Q: The target is a DUF2158 domain-containing protein from Dyadobacter sp. CECT 9275: MKVPNTFPRNYSNPEWCPIQIYRKGDTIVLKLNKYHVPLSPGAGNAMESEDHPILGKVILHFHPIANVVFVSLFGEVIRFNEDTCLN

The starting nanobody, numbered sequentially, is: QVQLQESGGGLVQAGGSLRLSCAASGSTFGIYGMGWYRQAPGKQREFVAISYLFGRRYAGSVKGRFTISRDNAKNTVYLQMNSLEPEDTAVYYCNVRRRGGSYWGQGTQVTVSA

Predicted complex (target, then binder):
Amino acid sequence: MKVPNTFPRNYSNPEWCPIQIYRKGDTIVLKLNKYHVPLSPGAGNAMESEDHPILGKVILHFHPIANVVFVSLFGEVIRFNEDTCLN
Amino acid sequence: QVQLQESGGGLVQAGGSLRLSCAASGSTFGIYGMGWYRQAPGKQREFVAISYLFGRRYAGSVKGRFTISRDNAKNTVYLQMNSLEPEDTAVYYCNVRRRGGSYWGQGTQVTVSA
């Protein structure tokens, strides 16, 4: 798993609200709009949430090569690219 | 119980536009997605578009021509259909998604004449 070691990290997709991943103590947290979803290690290269009553289980897969995360939400798998200063 | 009221279907010439609406009422807590599927005669029901709480998705065949939008205060989803083609002729079904299941409208006919 290639979880980032500096925080916060911001990611975007043209069809979705941006996400932020930040550290609160020893916990990695996903911010999606107003929702703050604690994550724990899952299978393989994943971080996953508990079963949220509205969002369900949210799963993040960090790409081995940096700057990409795949988010499983609402039965969709969404590619998010890290917000950077693009050249 | 979730009640769905669809409107906006009809007959239109190719190149024309229609706007579909689907309003959800009743027990609407926890709805995370509202969208549209369609079914042409002799074909399987196919995905058209969905508006999630924080995102949206379109079928490739309608991307750029159709626009989905949502009024959360009214629990209503809209499908603006532009540049309609005869191949868009189908019954359009509202689909509302919540944890534990989904709900379907009765369907509204869209007919695009050449």

A: All structures and outcomes here are computed, not measured.

Q: What happens when the binder gets R to K at position 56 and Y to N at position 58?

A: Predicted affinity is about the same, so the baseline stays. In CDR2, K56 keeps arginine's packing, backbone hydrogen bond and salt bridge with target E15, suggesting either positive side chain serves. Y58 only grazes E15, and N58 makes no lasting contact.

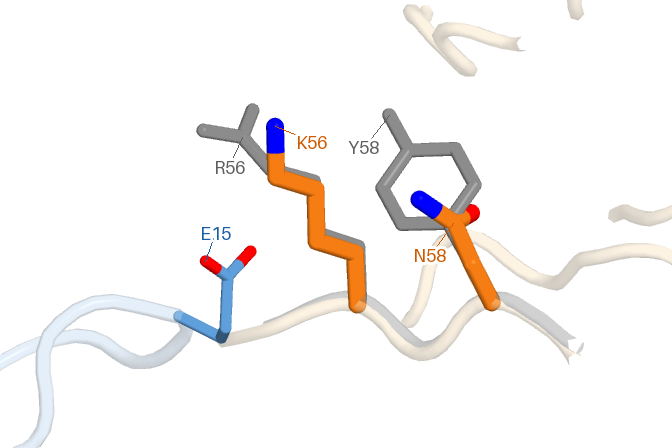
R to K at 56 and Y to N at 58 near target E15, with old side chains gray, new ones orange and target residues blue. Here and below, any dashes link polar atoms that lie close in one sampled model; the text follows the consensus of the predictions, so the two can differ.

Q: What about G to L at position 30, Y to R at 32 and Y to T at 52?

A: The modelled interaction gets much weaker, with no reliable placement of the binder. In the baseline, CDR1's G30 brushes target I54 and Y32 rests against target F74. Binder Y52 lies against target W16, F74 and E76 and hydrogen-bonds to E76, a reach threonine probably cannot match.

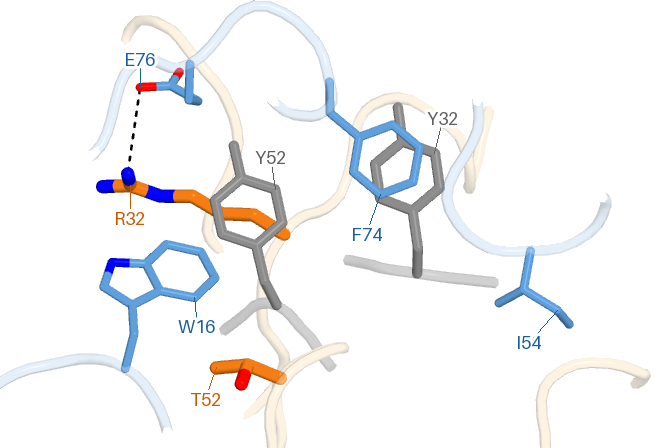
Y to T at 52 and Y to R at 32, with target W16, F74 and E76.

Q: And Y to S at position 52, F to L at 54 and R to H at 99?

A: These are predicted to weaken binding greatly, leaving the pose uncertain. Besides Y52, they replace F54, which nestles among target W16, C17, L32, N33, Y35 and L55. CDR3's R99 also goes, having formed a salt bridge with target D51 and a hydrogen bond to the target's H52 backbone. Any of these could matter.

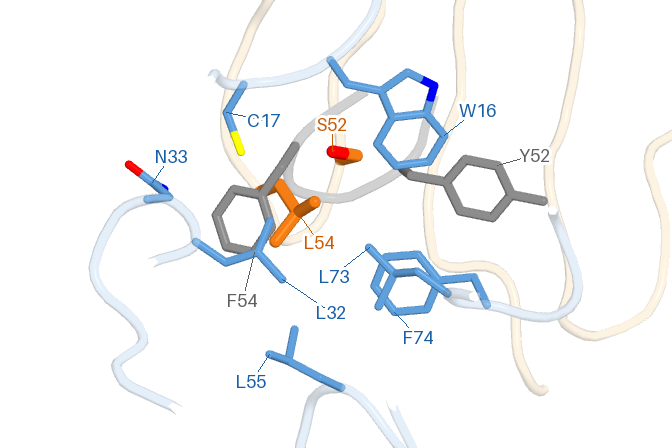
F to L at 54 and Y to S at 52, with target W16, L32 and F74.

Q: How does L to I at position 53 fare with R to T at 56 and R to G at 99?

A: Predicted affinity decreases sharply, and no dependable pose emerges. Binder L53 touches target F74, and isoleucine is similarly hydrophobic. Removing the charges that pair with target E15 and D51 seems the likelier cause.

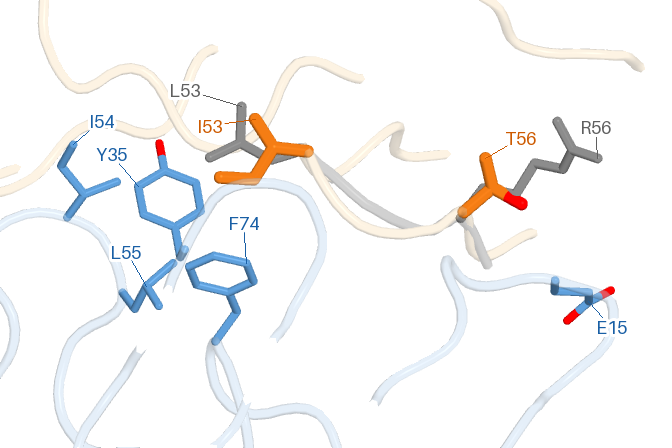
L to I at 53 and R to T at 56, with target E15 and F74.

Q: What of Y to I at position 32 and Y to K at 52?

A: The modelled interaction gets far weaker, and the binder's placement is unresolved. Both tyrosines lean on target F74. Lysine could in principle pair with target E76, but neither replacement offers an aromatic face.

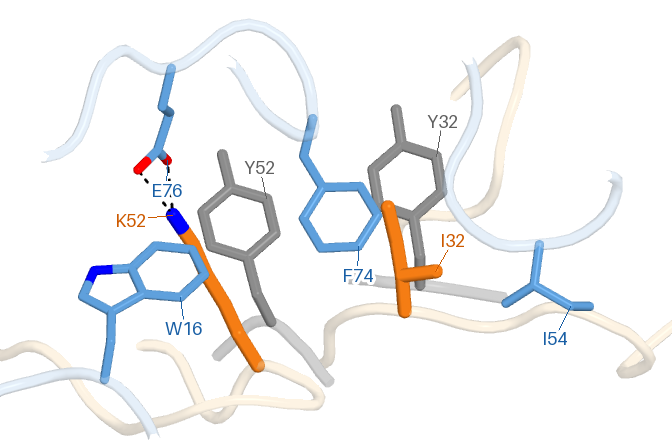
Y to K at 52 and Y to I at 32, with target W16, F74 and E76.

Q: Suppose the candidate has Y to Q at position 52 and R to I at 56?

A: Predicted affinity decreases steeply, without a trustworthy pose. Glutamine can hydrogen-bond but lacks Y52's ring, and isoleucine cannot form a salt bridge with target E15. Either loss may contribute.

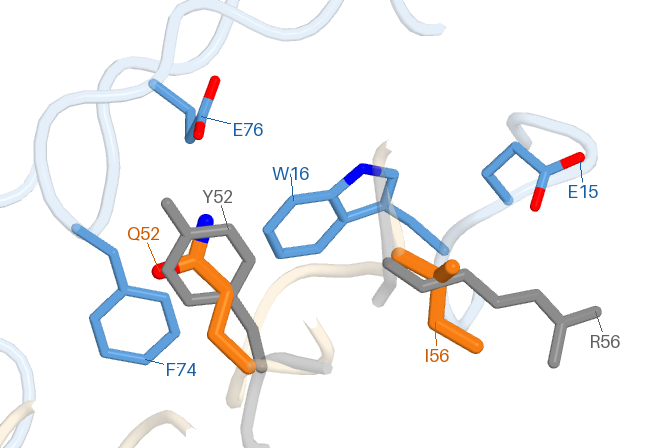
Y to Q at 52 and R to I at 56, overlaid on the baseline pose near target E15, W16 and E76.

Q: What about F to Y at position 54 and G to N at 55?

A: This pair is predicted to weaken binding greatly, and the pose is unclear. Tyrosine adds a hydroxyl in F54's largely hydrophobic surroundings. Binder G55 only skims target E15 and W16, but glycine may allow a loop shape that asparagine disfavors.

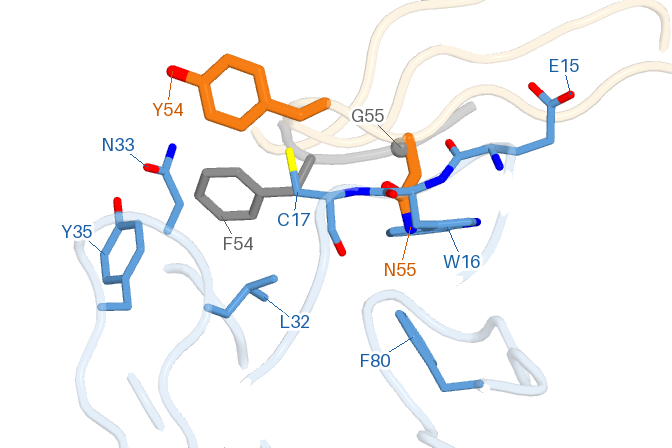
F to Y at 54 and G to N at 55, overlaid on the baseline pose near target W16, C17 and Y35.

Q: And F to V at position 54, Y to R at 58 and G to A at 101?

A: Predicted affinity increases, making this the baseline. V54 keeps phenylalanine's backbone hydrogen bond to target C17 and its packing with W16, C17, L32 and Y35, but loses N33 and L55. Binder L53 also leaves target F74. R58 gains a salt bridge with target E15, which may outweigh those losses. Position 101 makes no stable contact either way.

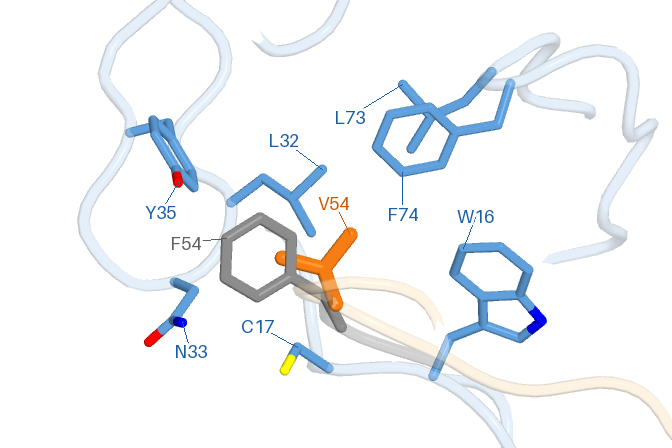
F to V at 54, with target W16, C17, L32 and Y35.

Q: From there, what do Y to V at position 52 and R to Y at 99 do?

A: The modelled interaction gets much weaker, with no settled pose. Valine lacks Y52's ring and its hydroxyl for target E76, while tyrosine lacks R99's charge for target D51. Their effects cannot be separated.

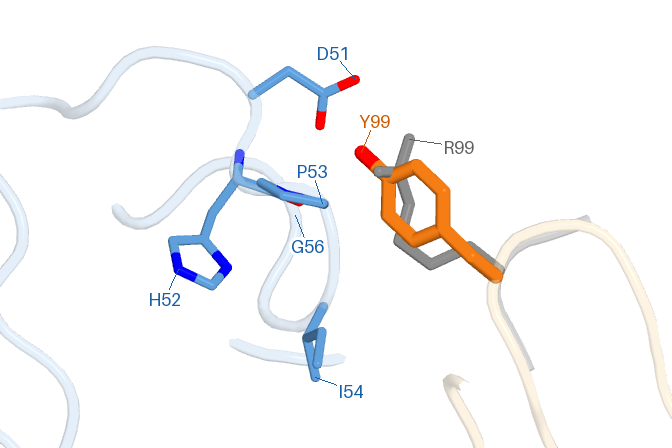
R to Y at 99, overlaid on the baseline pose near target D51 and H52.

Q: How about Y to L at position 52 with R to S at 56?

A: Predicted affinity decreases heavily, and the binder cannot be placed reliably. Leucine is hydrophobic but cannot hydrogen-bond to target E76, and serine is short and uncharged. Both acidic target residues, E15 and E76, may be left poorly matched.

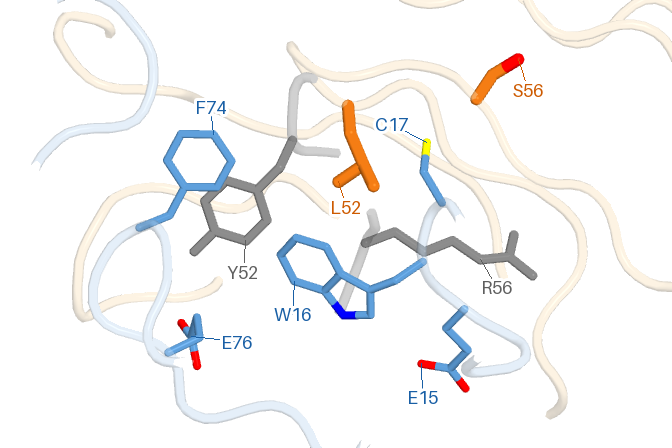
Y to L at 52 and R to S at 56, with target E15, W16 and E76.

Q: What happens with V to F at position 54 and R to K at 57?

A: They are predicted to strengthen binding, and both carry forward. F54 regains target N33 and L55 and reaches F74, while K57 keeps arginine's packing and salt bridge with target E76. Binder L53 returns to target F74 and R99 to target I54, although R58 loses its salt bridge. Fuller hydrophobic packing may explain the gain.

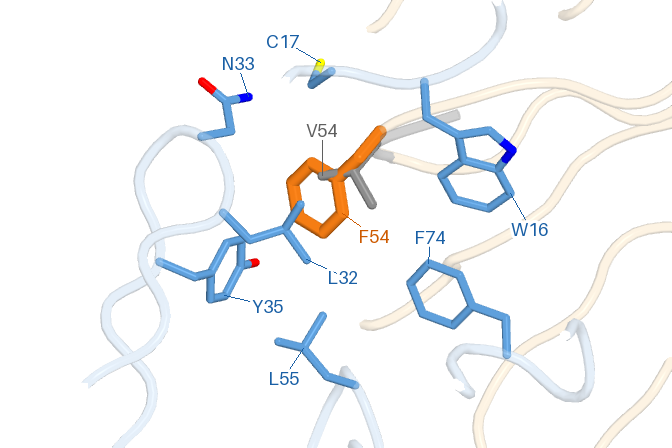
V to F at 54, with target N33, L55 and F74.

Q: And L to I at position 53 with F to L at 54?

A: The modelled interaction gets stronger, so this becomes the baseline. I53 keeps target F74 and adds Y35. L54 gives up packing with target C17, N33 and L55 but gains L73, keeping W16, L32, Y35, F74 and the backbone hydrogen bond. The two aliphatic side chains may fit this hydrophobic patch better as a pair.

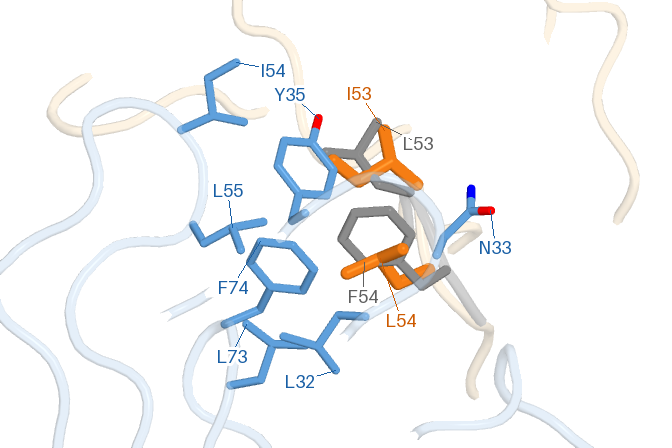
F to L at 54 and L to I at 53, with target Y35, L73 and F74.

Q: What about L to F at position 54, K to R at 57 and R to Y at 58?

A: Predicted affinity decreases greatly. F54 trades target L73 for packing with C17, N33 and L55. R57 keeps the salt bridge with target E76, and position 58 only grazes target E15 before and after. These contacts do not explain so large a drop.

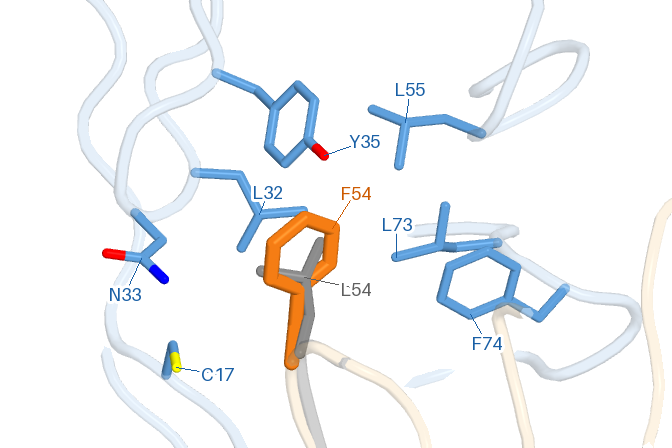
L to F at 54, with target C17, N33, L55 and L73.

Q: And L to F at position 54 with R to L at 56?

A: This candidate is predicted to weaken binding substantially. F54 touches more of the target, but binder I53 loses target Y35. L56 keeps the packing and backbone hydrogen bond with target E15 and adds a backbone hydrogen bond to W16. Its salt bridge is gone, though binder R58 forms one instead. Together with the previous candidate, this hints that phenylalanine fits poorly beside I53.

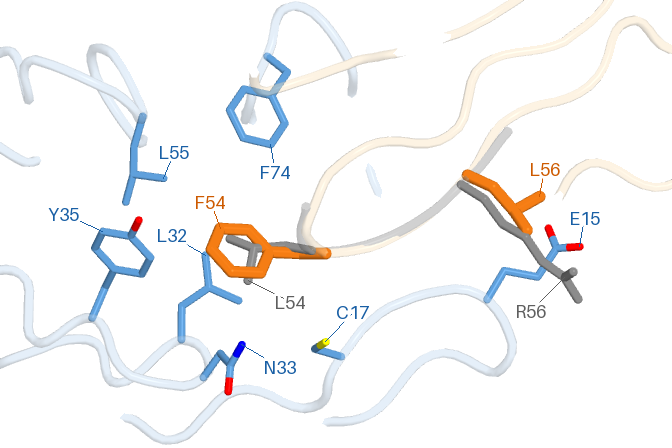
L to F at 54 and R to L at 56, with target E15, Y35 and F74.

Q: What of Y to A at position 52 and R to H at 56?

A: The modelled interaction gets far weaker, and the pose is undetermined. Alanine removes the ring lying against target W16 and F74. Histidine, mostly neutral, is probably a poor partner for target E15.

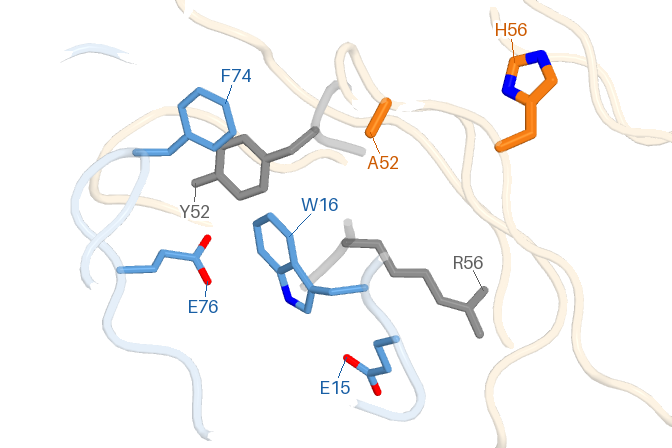
Y to A at 52 and R to H at 56, with target E15, W16 and F74.

Q: How do Y to F at position 32 and Y to R at 52 fare?

A: Predicted affinity decreases sharply, with no credible pose. F32 retains a ring for target F74, so position 52 is the likelier cause. Arginine's charge could suit target E76 without replacing tyrosine's fit against W16 and F74.

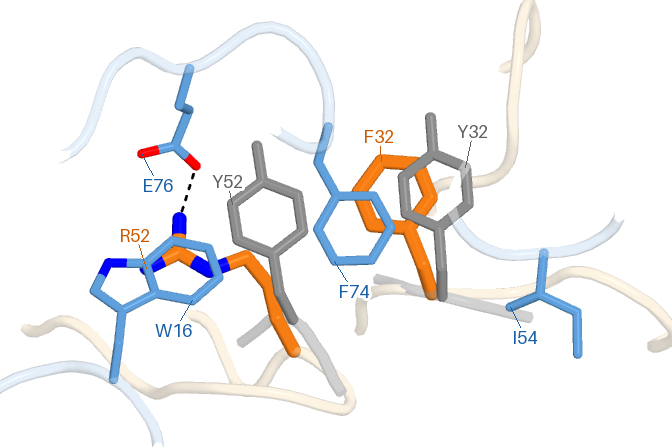
Y to R at 52 and Y to F at 32, with target W16, F74 and E76.

Q: And F to L at position 29, Y to F at 52 and L to Y at 54?

A: These are predicted to weaken binding greatly. L29 loses a faint touch on target I54. F52 keeps tyrosine's packing but not the hydrogen bond to target E76. Y54 gains packing with target C17 and N33 but leaves W16, L73 and F74. Binder I53 also loses target Y35, and R99 loses target I54 and G56. The missing hydrogen bond and looser packing may both count.

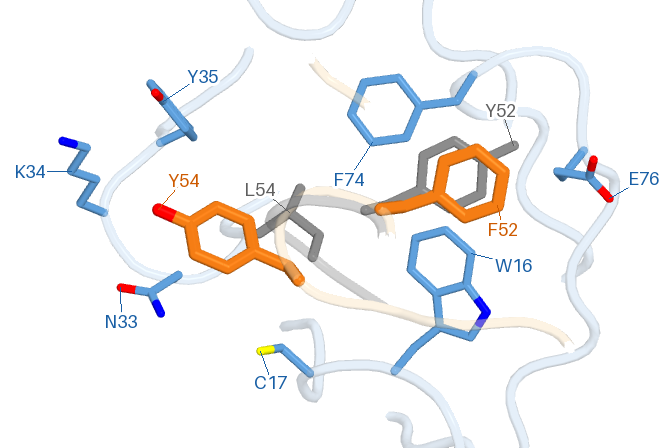
L to Y at 54 and Y to F at 52, with target W16, Y35 and E76.

Q: What about I to Y at position 53, G to N at 55 and R to K at 99?

A: The modelled interaction gets much weaker, leaving the placement in doubt. Tyrosine may crowd I53's spot against target Y35 and F74, and asparagine may strain the loop. Lysine keeps R99's charge but perhaps not its fit along target H52, I54 and G56.

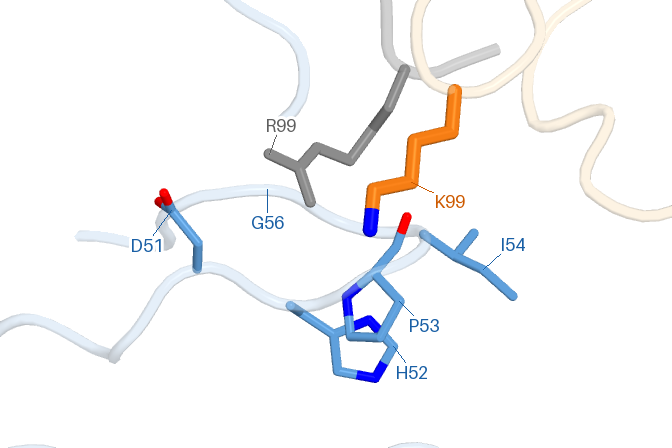
R to K at 99, overlaid on the baseline pose near target H52, I54 and G56.

Q: Which design comes out best?

A: The baseline carrying I53, L54, K57, R58 and A101 has a confidently modelled interface and far higher predicted affinity than the start: QVQLQESGGGLVQAGGSLRLSCAASGSTFGIYGMGWYRQAPGKQREFVAISYILGRKRAGSVKGRFTISRDNAKNTVYLQMNSLEPEDTAVYYCNVRRRGASYWGQGTQVTVSA

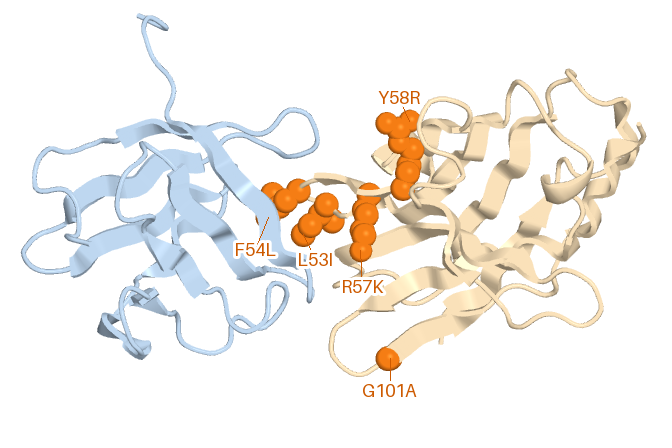
The final complex, with the target pale blue, the binder pale orange and side chains that differ from the start as orange spheres.

Q: What does this target want from a binder?

A: The predictions favor an interface led by CDR2. Tyrosine at binder position 52 lies against target W16 and F74 and hydrogen-bonds to E76. I53 and L54 cover the target's hydrophobic patch around L32, Y35, L73 and F74, with the backbone at 54 bonding to target C17. Positive side chains at 56 and 57, arginine or lysine, meet target E15 and E76. Binder Y32 adds a ring against target F74, and R99 lies along target H52, I54 and G56.

The predictions disfavor replacing binder Y52, G55 or R99, removing the charge at 56, and placing tyrosine at 54 or phenylalanine there beside I53. Every candidate combines changes, so these preferences for individual positions remain inferences.